A glutamate heads a short acidic loop on the target, a transposase IS200-like domain-containing protein, and lies beside a sheet that displays histidines and valines. The binder is a nanobody, numbered sequentially along its chain rather than by an antibody scheme.

Target: MEIEHASHCTYRIRYHMVFVVKYRKQMLLKKVPLGYFKKILEGIGQRYYLKFEAVGVEEDHFHVVLGSAPRYAPSDVMRIIKSITAKKIFEDYPEVKYFLWGANFWSAGGHIDTVSEFGGLERIKKYVLEQGKSEEQLQLLSF

Starting nanobody: DVQLQASGGGSVQAGGSLRLSCVASQNITRFVSVGWYRQVPGSQRERVALIVVGKIFYAGSVEGRFTISRDNAKNSIYLQMNNLKPEDSAVYYCRAQTLLIYWGQGTQVTVSS

All structures and outcomes here are computed, and no experiment supports them.

At the start, the binder's CDR2 covers target Val18 and Val20, while its CDR3 reaches target His16, His63, Ile124 and Tyr127. Binder Arg47 and Arg95 form salt bridges with the acidic loop, target Glu58 to Asp60. Each round alters the baseline, the best design so far.

## Round 1: Leu99Tyr

Leu99Tyr, in CDR3, is predicted to be damaging. The leucine packs against target His16, Val65 and Leu141, and its backbone hydrogen-bonds to target Gln137. Tyrosine keeps only His16 and adds Val115, and the binder shifts, breaking the salt bridge from its Arg95 to target Glu136. The ring is probably too bulky for this spot.

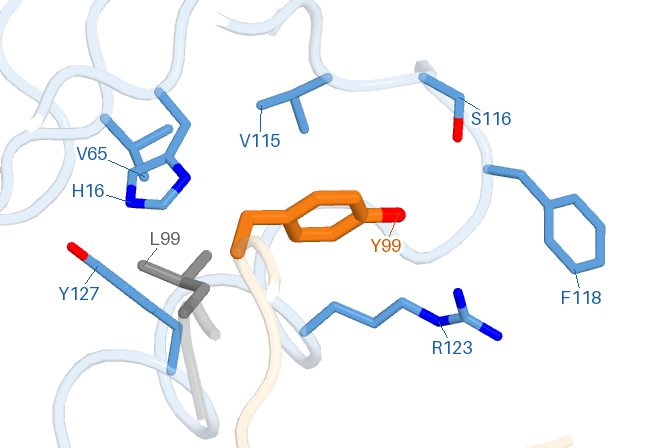
Leu99Tyr near target His16, Val65 and Val115, with the old side chain gray, the new one orange and target residues blue. Dashes in these pictures mark polar contacts in a single prediction; a bond that most other predictions lack is treated as absent in the text.

## Round 2: Gln97Arg

With Gln97Arg, also in CDR3, the design ranks better. Glutamine packs on and hydrogen-bonds to target His63. Arginine does the same, but adds a salt bridge to target Glu58 and a hydrogen bond to the backbone of target Leu138. A long, positive side chain suits this acidic edge, and seems to outweigh losses that include the Arg95 bridge to target Glu136. This variant becomes the baseline.

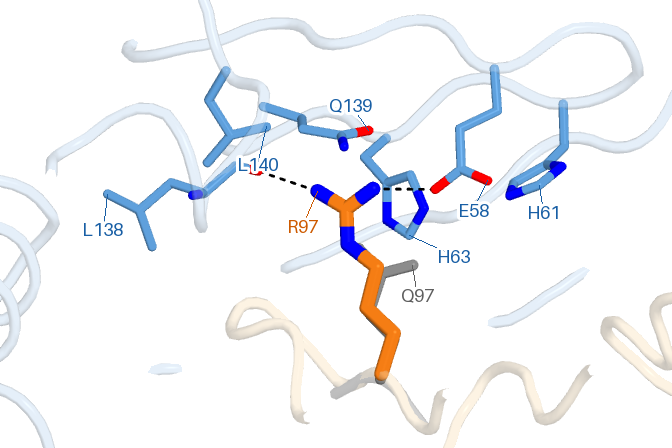
Gln97Arg with target Glu58, His63 and Leu138.

## Round 3: Tyr58Asn

Tyr58Asn, in CDR2, is predicted to be tolerated, with about the same ranking. Either side chain only grazes target Gln26, so the ring presumably contributes little. Binder Lys55 loses its packing on target Val20 without evident cost, and the baseline stands.

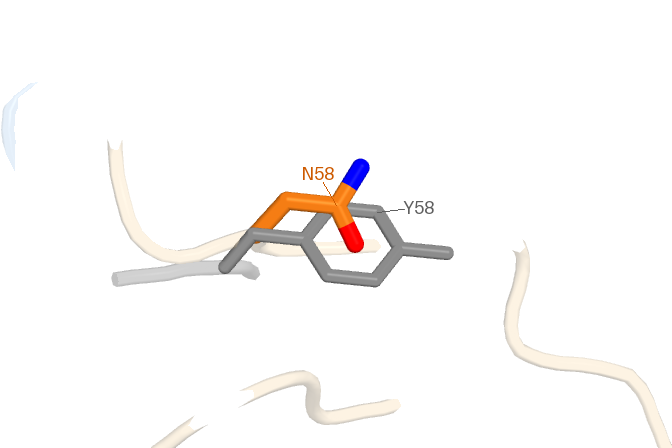
Tyr58Asn, with no target residue close enough to be drawn.

## Round 4: Val53Ile and Ile56Arg

Val53Ile and Ile56Arg together make a poorer predicted binder. Isoleucine 53 retains the valine's packing on target Val18, Val20 and Gly110, and adds His111. Ile56 only brushes target Arg24, and its replacement finds no stable partner, while binder Ile101 loses target Gln137 and Gln139. Placing one arginine near another may be unfavorable, but the two CDR2 substitutions cannot be judged separately. Neither is kept.

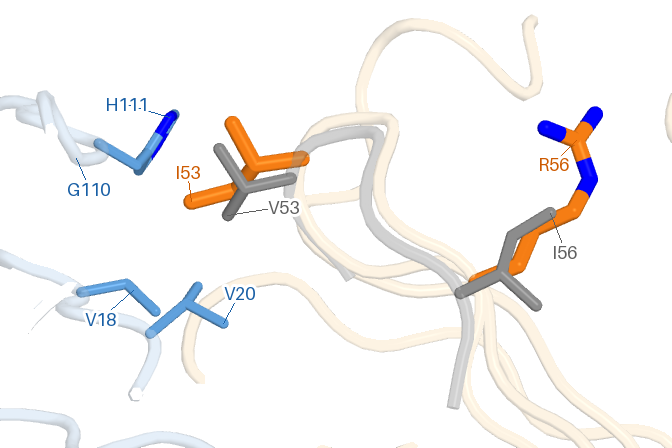
Val53Ile and Ile56Arg with target Val18, Val20, Gly110 and His111.

## Round 5: Phe57Ser and Arg97Leu

The pair Phe57Ser and Arg97Leu ranks far worse. In the baseline, Phe57 in CDR2 lies against target Val20, Arg24 and Asp60, and Arg97 pairs with target Glu58. Serine removes the aromatic surface and leucine the charge, and either loss could explain why the variant cannot be placed reliably.

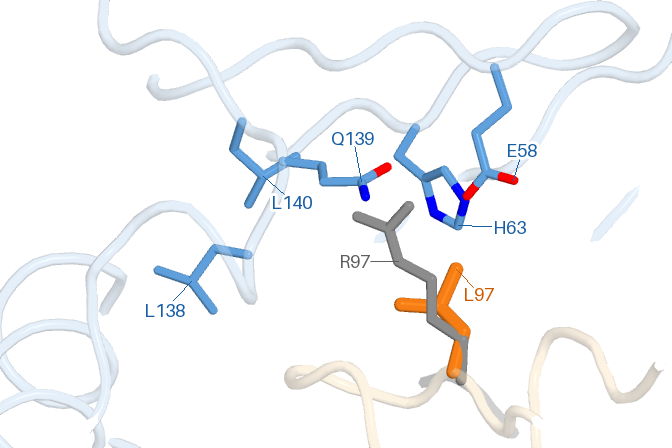
Arg97Leu, laid onto the earlier design's pose, with target Glu58, His63 and Leu138.

## Round 6: Val52Tyr and Ile56Glu

Combining Val52Tyr with Ile56Glu is predicted to be severely damaging, and leaves no trustworthy binding mode. Val52 packs on target Val20 and His61, where a tyrosine may not fit. A glutamate at 56 might complement target Arg24, but any such benefit is hidden in this pairing.

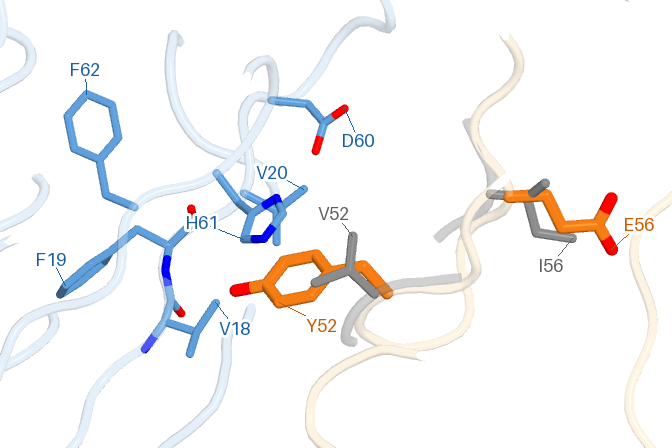
Val52Tyr and Ile56Glu, laid onto the earlier design's pose, with target Val20, Asp60 and His61.

## Round 7: Tyr58Phe and Arg97Tyr

A variant carrying Tyr58Phe and Arg97Tyr is far inferior by the score, and its position on the target is uncertain. Phenylalanine removes only a hydroxyl from a peripheral residue that has already accepted asparagine. Suspicion therefore falls on Tyr97, which cannot form a salt bridge with target Glu58.

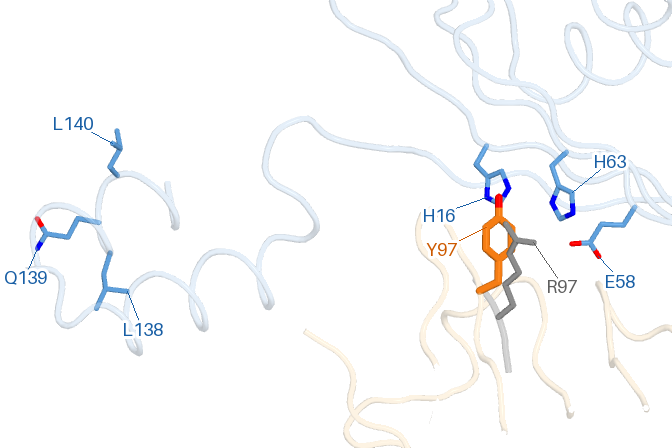
Arg97Tyr with target His16, Glu58 and His63.

## Round 8: Arg97Thr and Leu99Ile

Arg97Thr with Leu99Ile is predicted to bind much worse. The short threonine holds none of the arginine's contacts with target Glu58, His63 or Leu138. Isoleucine 99 keeps target Val115 but exchanges His16 and Val65 for Ile124, and the binder shifts. Lost charge and altered branching may both contribute.

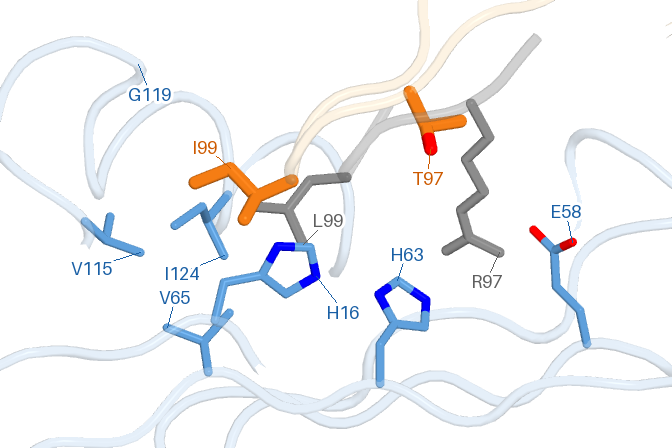
Arg97Thr and Leu99Ile with target Glu58, His63, Val115 and Ile124.

## Round 9: Arg95Leu

On its own, Arg95Leu in CDR3 ranks far worse. It removes a salt bridge to target Glu58, and no dependable model of the complex emerges. Arg97 is still present, so one arginine apparently cannot do the work of both at this glutamate.

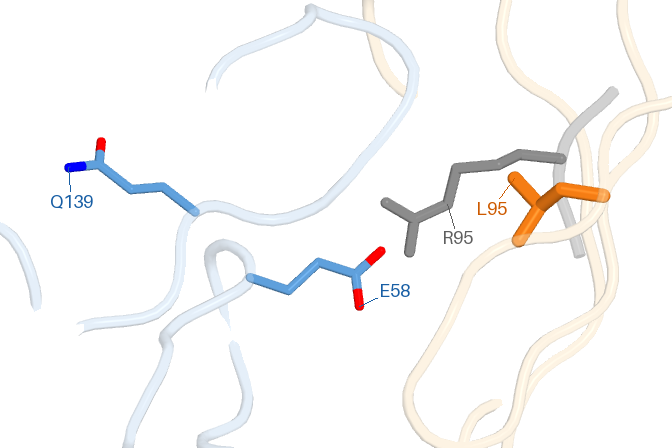
Arg95Leu with target Glu58 and Gln139.

## Round 10: Ile101Asn

The CDR3 substitution Ile101Asn gives a poorer predicted binder. Isoleucine packs along target Gln137 and Gln139, whereas asparagine turns to target Tyr127, packing on it and forming a hydrogen bond. Binder Arg97 also loses its bond to the backbone of target Leu138. The new polar contact seems a poor trade for the hold on that loop.

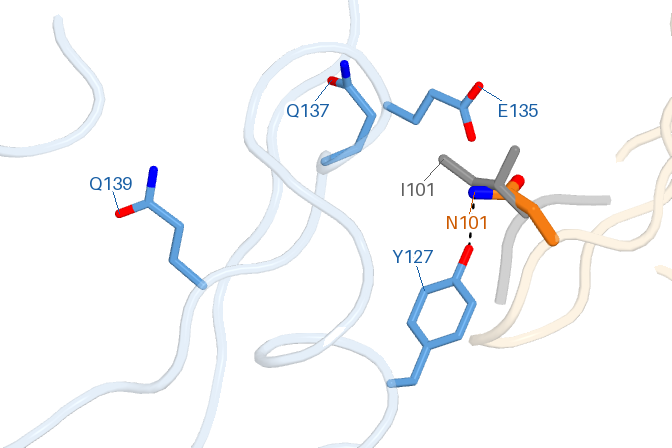
Ile101Asn with target Tyr127, Gln137 and Gln139.

## Round 11: Leu50Phe and Val52Thr

Predicted binding is far worse with Leu50Phe and Val52Thr, both in CDR2, and no pose is convincing. Leu50 sits just within reach of target Asp60 and His61, which a phenylalanine might crowd. Threonine resembles valine in shape but brings a hydroxyl to the packing against target Val20. Either could be responsible.

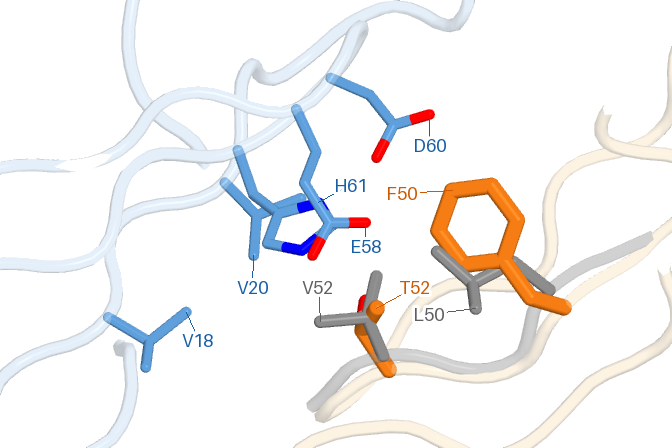
Leu50Phe and Val52Thr, laid onto the earlier design's pose, with target Val20, Asp60 and His61.

## Round 12: Arg97Phe and Leu99Val

Together, Arg97Phe and Leu99Val are predicted to be heavily damaging, and the binder finds no reliable placement. Phenylalanine offers target Glu58 no charge, and valine has less reach toward target His16, Val65 and Val115. Every replacement of Arg97 has fared badly, though always alongside another substitution.

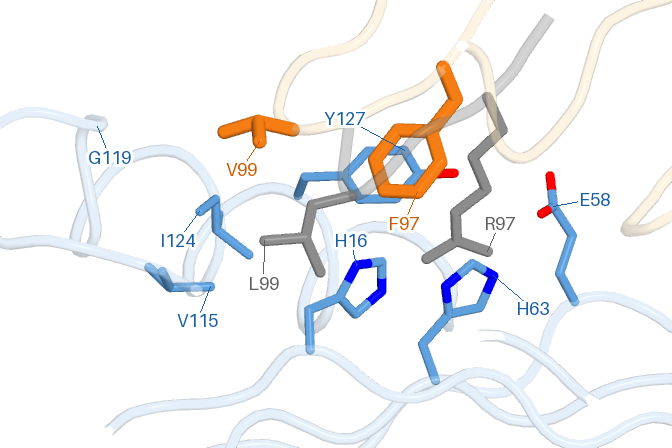
Arg97Phe and Leu99Val with target His16, Glu58, His63 and Val115.

## Round 13: Leu50Thr and Lys55Tyr

Leu50Thr and Lys55Tyr, both in CDR2, yield a design that is superior by the score. Threonine turns the leucine's marginal contact into a hydrogen bond with target Asp60. Tyrosine keeps the lysine's packing on target Val20 and Ser107, extends it to Gly109 and hydrogen-bonds to that glycine's backbone, which has no side chain to shield it. Binder Phe57 trades target Arg24 for Val21 and Tyr23. The credit cannot be divided, and both substitutions enter the baseline.

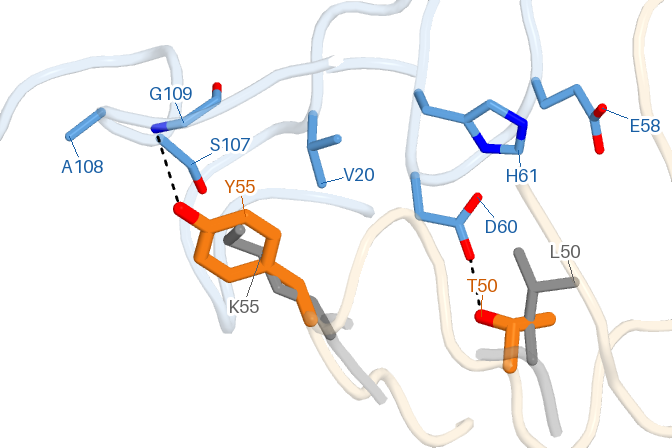
Leu50Thr and Lys55Tyr with target Val20, Asp60, Ser107 and Gly109.

## Round 14: Ser33Asn and Phe57Ala

Ser33Asn in CDR1, paired with Phe57Ala, ranks worse. Asparagine hydrogen-bonds to target His61, which serine scarcely reaches. Alanine, however, touches only target Arg24, giving up the ring's packing on Val20, Val21, Tyr23, Gln26 and Asp60. Binder Thr50 loses its bond to Asp60, and target Arg24 now lies near the like-charged binder Arg47. The missing ring is the likelier cause, though it is not isolated.

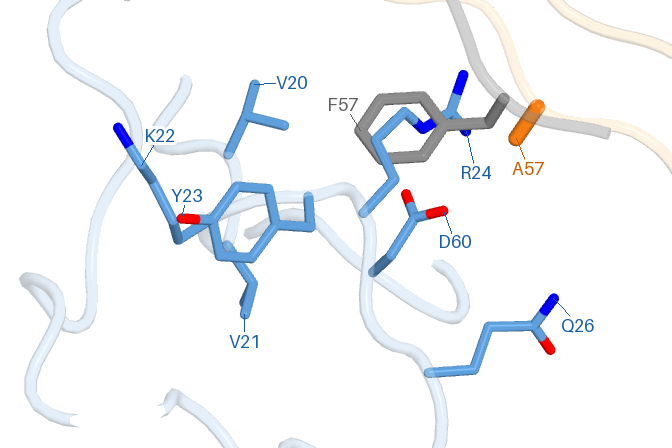
Phe57Ala with target Val20, Val21, Tyr23, Arg24, Gln26 and Asp60.

## Round 15: Tyr58Leu

Tyr58Leu leaves the ranking essentially unchanged. A backbone hydrogen bond to target Gln26 gives way to a glancing contact, while binder Tyr102 gains a hydrogen bond to target Arg123 and binder Leu100 loses target Ile124. As with asparagine, the side chain at 58 appears to matter little, and the baseline is retained.

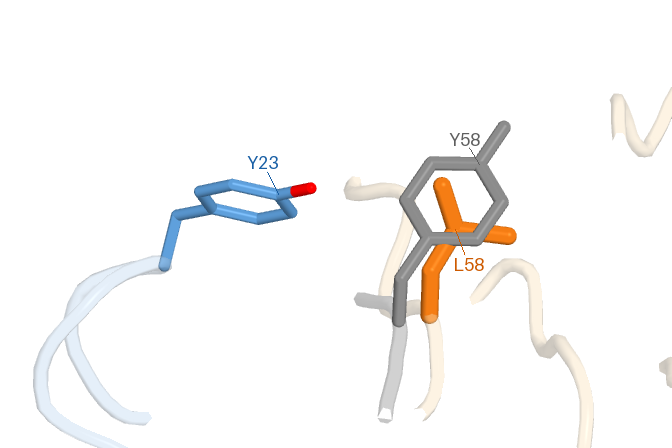
Tyr58Leu with target Tyr23.

## What the target favors

The best design is that of round 13, carrying Leu50Thr, Lys55Tyr and Gln97Arg. It ranks far better than the start, although its predicted interface is only moderately confident.

Final nanobody: DVQLQASGGGSVQAGGSLRLSCVASQNITRFVSVGWYRQVPGSQRERVATIVVGYIFYAGSVEGRFTISRDNAKNSIYLQMNNLKPEDSAVYYCRARTLLIYWGQGTQVTVSS

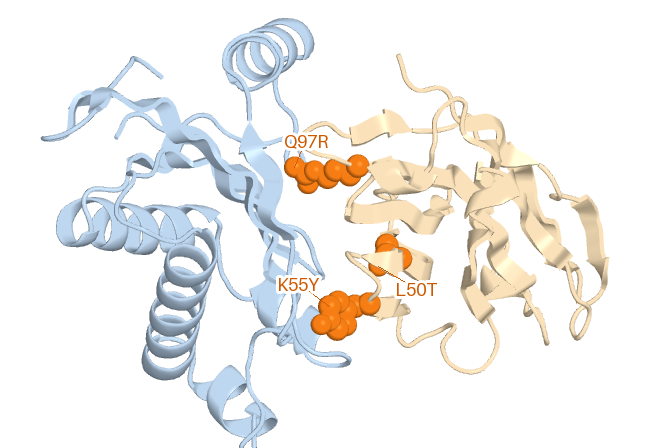
The final complex, with the target pale blue, the binder pale orange and side chains that differ from the start as orange spheres.

Above all, the predictions favor positive charge at the target's acidic loop. Binder Arg95 and Arg97 both pair with Glu58, and the untested framework Arg47 pairs with Glu59 and Asp60. Around target Val20, they favor compact nonpolar residues at binder positions 52 and 53, an aromatic ring at 57, and Tyr55 together with a small hydrogen-bonding residue at 50, although this evidence comes from paired substitutions. In CDR3, leucine is preferred at 99, against target His16, and isoleucine at 101, along the loop bearing target Gln137. Binder position 58 is permissive.

The predictions argue against removing either CDR3 arginine, placing tyrosine at 99 or asparagine at 101, and, less certainly, replacing Val52 or shrinking Phe57. A new hydrogen bond does not appear to compensate when established packing is lost with it.